The target was UPF0102 protein CMC96_13370 from Bacteroidota, or possibly one domain of it: MAQHNDIGKKGEAIALTFLREKGYHVRETNWIYRKAELDLVAEYENQLVVVEVKTRTSREFESPKEAVTIKKQKHIVRAADAYIQEFDIDMECRFDIVSVLLEANNVEIEHIEDAFYPML

The starting design was a 68-residue minibinder: MKRQILKINLDNETMKEEELARLVAAIRKSLGISGPLTVIVVAGKPDDPTKTYFLFDENGELTESYEQ

In silico complex, binder last:
């Protein structure tokens, strides 16, 4: 079995379940706009919440600062704007990161709310 | 028998036991995990976090919980 292909999918599945149990209403998974992908689009407390999921298998990079580059943030924001326009969303939009660490005997989930903002 | 650990870092919210049990069940299924599982929920401010431990047995039943 190609475990390398399964790691990202496992991380996304865990993030999805985690958000649902926290009361998030998930609208989309893996929503594609041109060359960008929104990992999760959800609603929570009358906000649209766009979630980038980062899955790791080691602690070598313990800081979430390496999770999403400025270039990636711009792509996510552009795709989120397209989603908002297409579905006529009338909510403020928030960008979160869910980090999932999958080690042999440990699973660690970290939810970073308002992880970044649109560049002006 | 190795007890596996699930650590969850939250801002200011906690999870209810039933929500946590469902998350545990889903994670066990997704990762093919069997055996006892300790869940550590870390919540609150970075300089004064609350850690709550939930011990689940191999059947997915919560057997003990405590704060540290």
């Amino acid at each position: 079995m190609a475990q390398h292909n399964d790691i990202g999918k496992k991380g996304e599945a865990i993030a999805l379940t985690f958000l649902r149990e926290k009361g998030y209403h998930v609208r989309e998974t893996n929503w594609i706009y041109r060359k960008a992908e929104l990992d999760l689009v959800a609603e929570y407390e009358n906000q649209l919440v766009v979630v980038e999921v980062k899955t790791r298998t080691s602690r070598e990079f313990e800081s979430p600062k390496e999770a999403v580059t400025i270039k990636k943030q711009k792509h996510i924001v552009r795709a989120a704007d397209a989603y908002i326009q297409e579905f006529d969303i009338d909510m403020e939009c928030r960008f979160d990161i869910v980090s999932v660490l999958l080690e042999a005997n440990n699973v660690e989930i970290e939810h970073i709310e308002d992880a970044f903002y649109p560049m002006l | 028998m190795k007890r596996q650990i699930l650590k969850i870092n939250l801002d200011n919210e906690t999870m209810k036991e039933e929500e946590l049990a469902r998350l545990v069940a889903a994670i066990r299924k997704s990762l093919g995990i069997s055996g006892p599982l300790t869940v550590i929920v870390v919540a609150g401010k970075p300089d004064d976090p609350t850690k709550t431990y939930f011990l689940f047995d191999e059947n997915g039943e919560l057997t003990e919980s405590y704060e540290q």

The site combined a strand edge and a helix face. The binder's first strand paired with the backbone of target N105, V107 and I109, beside the acidic E108 and E110. Its helix lay against target K10, I14, T17, F18 and E21. All structures and effects on binding here are a prediction model's presumably reasonable guesses, and none was measured.

The first candidate carried L31F, at a helix leucine that rested against target K10 and I14. Predicted affinity for the target worsened, and the start remained the running best. The model could not place this variant reliably, so its contacts offered no explanation.

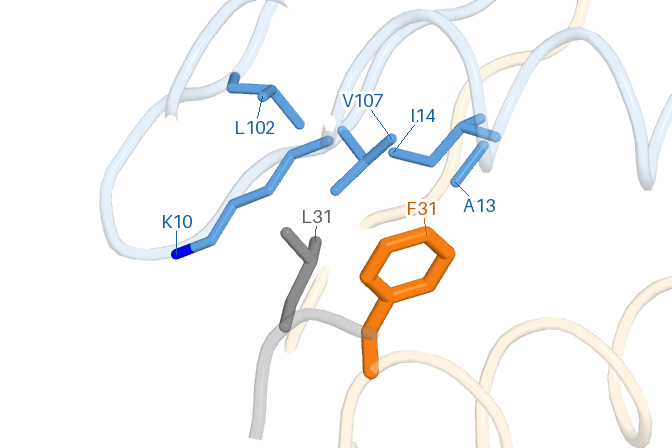
L31F, with the old side chain in gray, the new one in orange, and target K10, A13, I14, L102 and V107 in blue. Throughout, dashed lines are the polar contacts of just the one model drawn; a bond that most other predictions lack is treated as absent in the text.

S30I replaced the neighbouring serine, which only grazed target A13. With this edit, the complex was predicted to be far more stable, and the candidate became the running best. I30 nestled against target K10, A13 and I14, while binder M15 and E19 gained contacts with target F18 and E21, respectively. The branched hydrocarbon probably covered a nonpolar patch that the small, polar serine had left exposed.

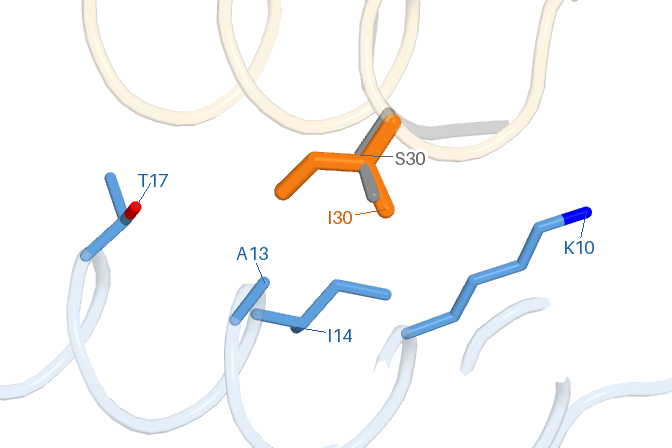
S30I beside target K10, A13, I14 and T17.

Q4L and L31W came together. Binder Q4 had hydrogen-bonded to target N105, and L31 had touched target K10, I14 and L102. The binding outlook was likely neutral, and neither edit was kept. L4 met target V107 and I109, and W31 reached target I7 and bonded to the backbone of E103. Some strand hydrogen bonds were exchanged for others, so gains and losses may have cancelled.

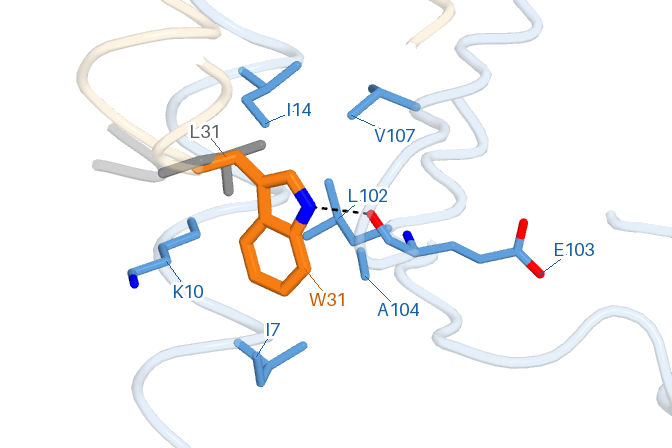
L31W among target I7, K10, L102, E103 and V107.

L23Y and I30M changed two helix residues, the first lying on target T17 and F18, the second on target K10, A13 and I14. Modelled in the complex, this variant seemed a weaker binder. Y23 hydrogen-bonded to the backbone of target I14, but M30 missed target K10, and binder L6, A26 and L31 each lost packing. The new bond perhaps could not repay a looser fit, though neither edit could be blamed alone.

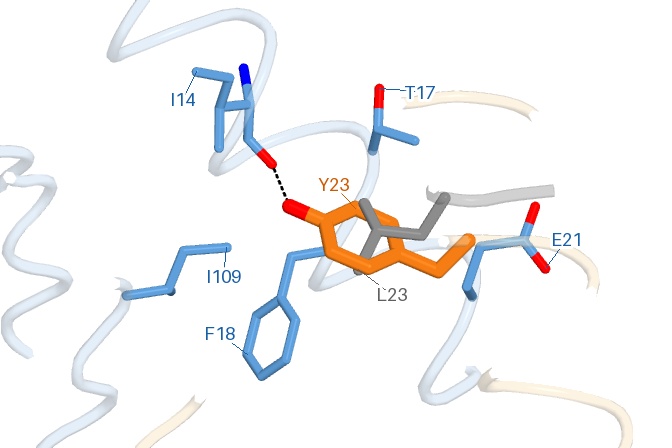
L23Y with target I14, T17, F18, E21 and I109.

D11Y was paired with L31W. Binder D11 had sat near the like charge of target E113, and L31 against target K10, I14 and L102. Per the model, the pair probably left recognition intact, and the running best stood. In a shifted pose, Y11 lay along target E108 and E110 and hydrogen-bonded to E108, while W31 lacked the contact with target I14. Lost hydrogen bonds at binder Q4 and I5 may have offset the gains.

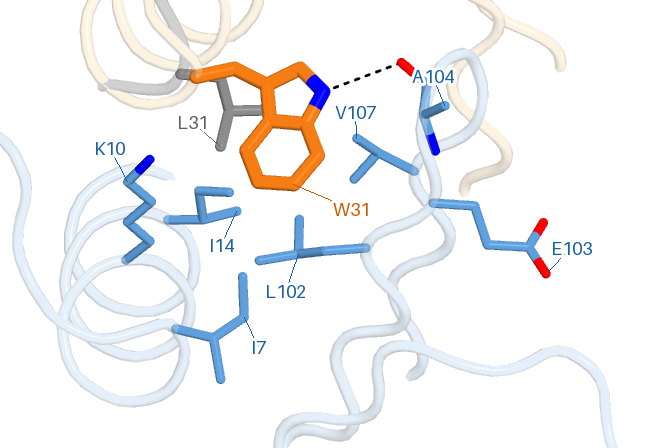
L31W shown with target K10, I14, L102 and V107.

E13W and R22G removed two charges. Binder E13 had formed a salt bridge with target K22, close to target E113, and binder R22 had formed one with target E21. Computed affinity fell. W13 found no steady partner, and G22 scarcely reached target E21. Losing the salt bridges was a plausible cause, and glycine may also have loosened the helix.

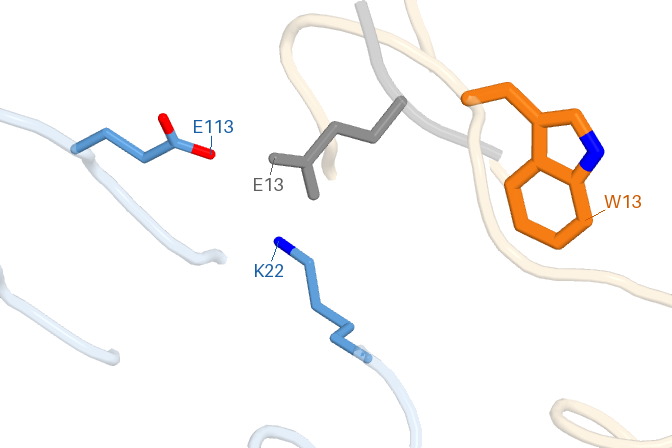
E13W near target K22 and E113.

L6Q and D11K altered the first strand, where L6 had touched target V107 and I109 and D11 had lain near target E113. With both edits, the complex was expected to be more stable, and this became the running best. Neither new side chain held a steady contact. Instead the binder shifted, and T38 of its second strand took over pairing with target N105 and V107. Relief of charge repulsion or the new pairing could have helped, but the edits' shares were unclear.

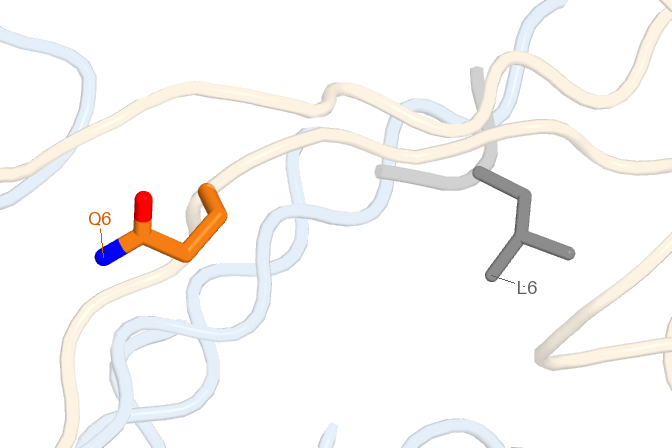
L6Q, with the old binder laid onto the new pose and no target residue near enough to draw.

E19S shortened a helix glutamate that leaned on target E21. Its predicted effect on binding was neutral, and it was set aside. S19 hydrogen-bonded to that glutamate, while binder K51 moved its salt bridge from target E110 to E108. Trading a like charge for a hydrogen bond looked favorable, but such exposed bonds compete with water and may add little.

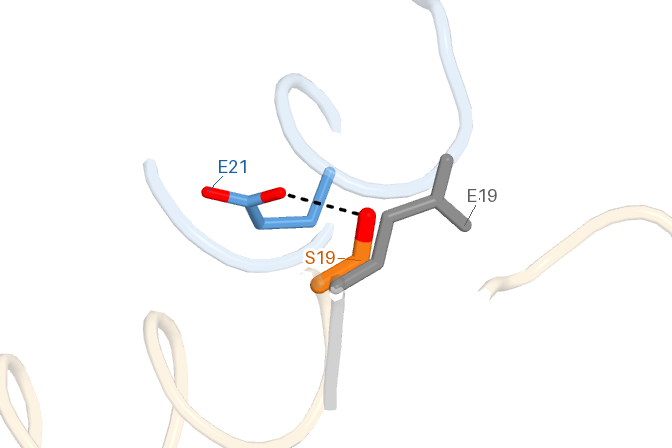
E19S beside target E21.

K7V was then combined with E19S. Binder K7 had no steady target contact, and E19 lay against target E21. The modelled variant seemed no different as a binder and was not kept. V7 stayed unengaged and S19 again bonded to target E21. Binder K51 again switched to target E108, now also nearing the like charge of target R59. The interface had apparently changed little.

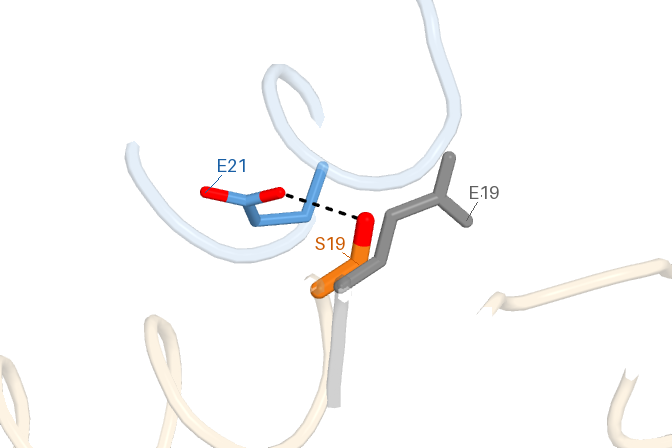
E19S and target E21 in the candidate that also carried K7V.

K7V was also tried alone, replacing the same unengaged lysine. According to the model, it probably impaired recognition. The pose shifted, and V7 paired with the backbone of target V107 and I109, while binder E19, I27 and T38 lost contacts. The new arrangement presumably cost more than it returned, though why it appeared only without E19S was unclear.

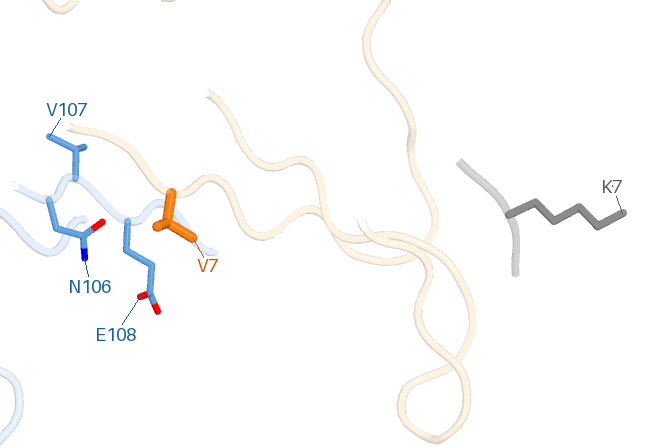
K7V with target N106, V107 and E108, the old binder laid onto the new pose.

V39Y enlarged a second-strand valine that only brushed target V107 and I109. Predicted affinity dropped sharply. Y39 touched target N106 and paired with the backbone of V107, but the binder moved, separating its V42 from target E108 and its K51 from target E110. The ring was probably too bulky for that position in the sheet.

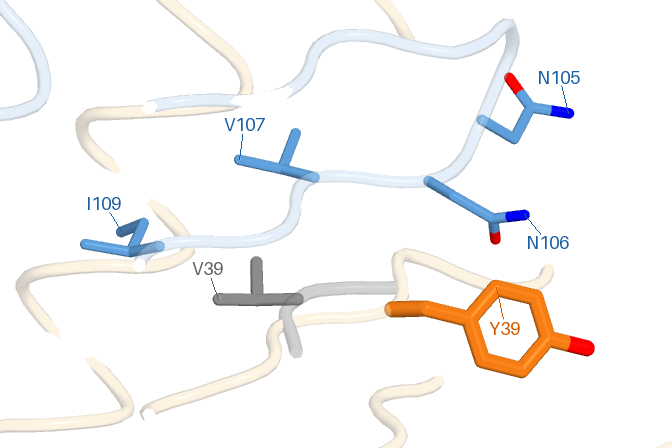
V39Y beside target N105, N106, V107 and I109.

I40L and K51V followed. Binder I40 had paired with target V107 and I109 and touched E108, while K51, on the third strand, had a salt bridge to target E110. Given these edits, the complex was predicted to be far less stable. L40 preserved the isoleucine's contacts, but V51 held none, and binder M15 and V42 lost packing. The missing salt bridge was a likely contributor, although leucine's weaker preference for strands could also have mattered.

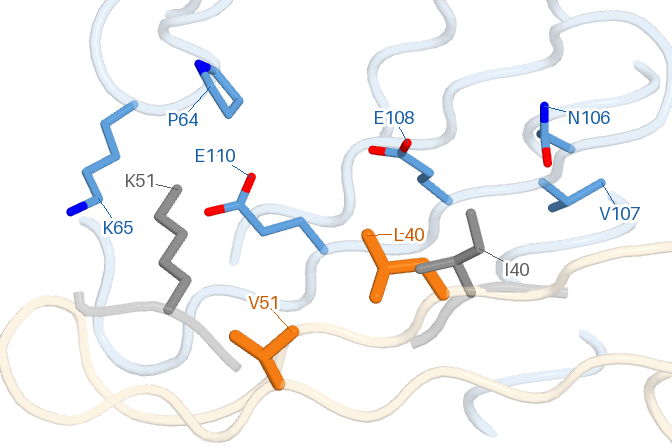
I40L and K51V with target P64, K65, V107, E108 and E110.

Q6L and E19S restored leucine in place of an unengaged glutamine and shortened the glutamate lying on target E21. The computed binding outlook was positive, and the candidate became the running best. L6 settled against target N105 and N106, and S19 bonded to target E21. The pose shifted so that binder K7 and N9 paired with the target strand. Since E19S alone had been neutral, the leucine probably made the difference, perhaps with the serine's help.

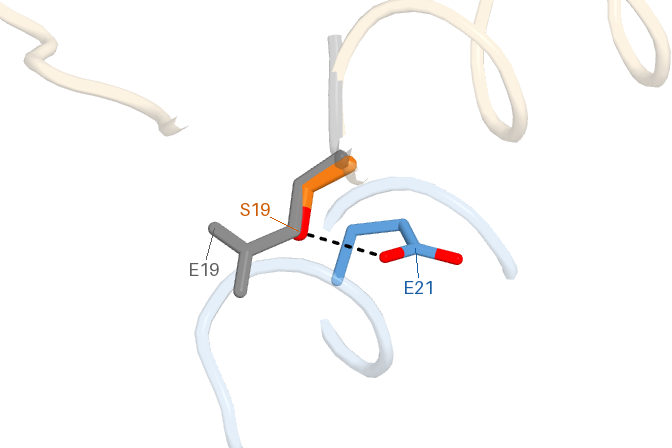
E19S and target E21 in the candidate that also carried Q6L.

L10F and R22D changed a strand leucine resting on target F18 and I109 and the arginine bridged to target E21. In the modelled complex, the variant appeared to bind more weakly. F10 kept the leucine's partners, but D22 placed a negative charge beside target E21, and binder S19 lost its hold there. Repulsion was the simplest reading, though the phenylalanine was not tested separately.

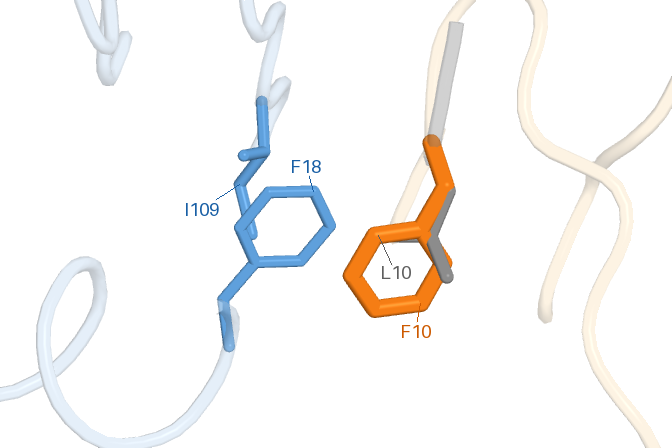
L10F with target F18 and I109.

I8T replaced a first-strand isoleucine that made only glancing contact with target V107. The model suggested that it impaired recognition. T8 had no steady contact, and the pose shifted, restoring some helix packing but breaking the backbone bonds of binder K7. The isoleucine may have helped hold the strand in position despite touching the target so little.

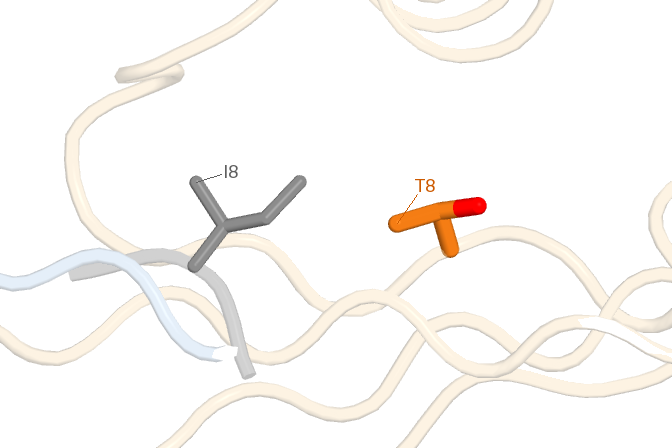
I8T, with the old binder overlaid on the new pose and no target residue within drawing range.

L6R and R22K replaced the leucine against target N105 and N106 and the arginine paired with target E21. Predicted affinity declined. R6 found no lasting partner, and binder K22 touched target E21 without a salt bridge. The binder shifted, and its K7 and N9 lost backbone bonds. Either the disturbed strand or the lost charge pair could have been responsible.

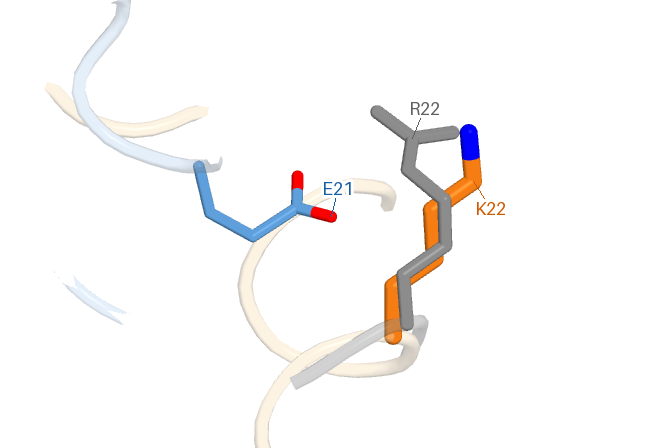
R22K beside target E21.

L10W put a larger side chain where leucine had met target F18 and I109. With this edit, the complex was expected to be much less stable. W10 touched target F18 and K22 but no longer I109, and the strand pairing slipped, with binder I5 gaining backbone bonds as K7 and N9 lost some. The indole probably could not fit where leucine had spanned the target's helix and strand.

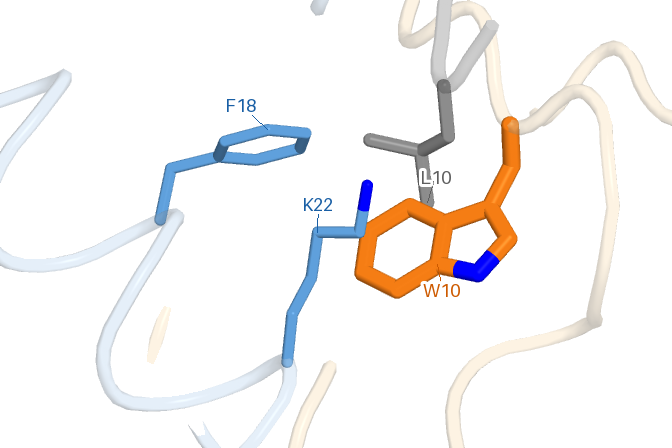
L10W with target F18 and K22, the old binder laid onto the new pose.

The best design overall came from the Q6L and E19S candidate and differed from the start by D11K, E19S and S30I. It was predicted to bind far better than the start, with a confidently modelled interface: MKRQILKINLKNETMKEESLARLVAAIRKILGISGPLTVIVVAGKPDDPTKTYFLFDENGELTESYEQ

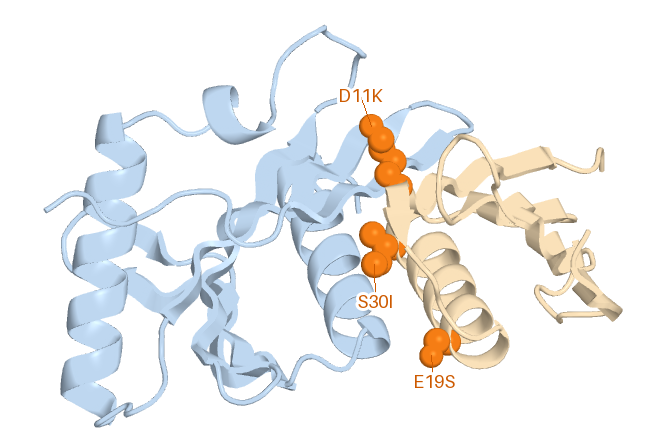
The final complex, with the target in pale blue, the binder in pale orange, and the side chains from D11K, E19S and S30I as orange spheres.

The predictions favored a binder that extended the target's sheet while covering its helix. Along the strand, binder K7, N9 and K11 supplied backbone hydrogen bonds to target N105, V107 and I109. Aliphatic side chains at binder positions 6, 8 and 10 appeared to support that alignment. On the binder's helix, the clearest preference was for isoleucine over serine at position 30, against target K10, A13 and I14, with binder L23, A26 and I27 continuing the nonpolar face.

Around this core, the favored design offered complementary polar groups: K11 to target E108 and E110, E13 to target K22, and R22 and S19 to target E21. The predictions disfavored tryptophan at binder position 10, threonine at 8, phenylalanine at 31 (in an uncertain pose) and every candidate that replaced R22. When the second strand did the pairing, they also strongly disfavored V39Y and the combination of I40L and K51V. Larger side chains often made new contacts without improving predicted binding, so each was best judged alongside what the rest of the interface lost.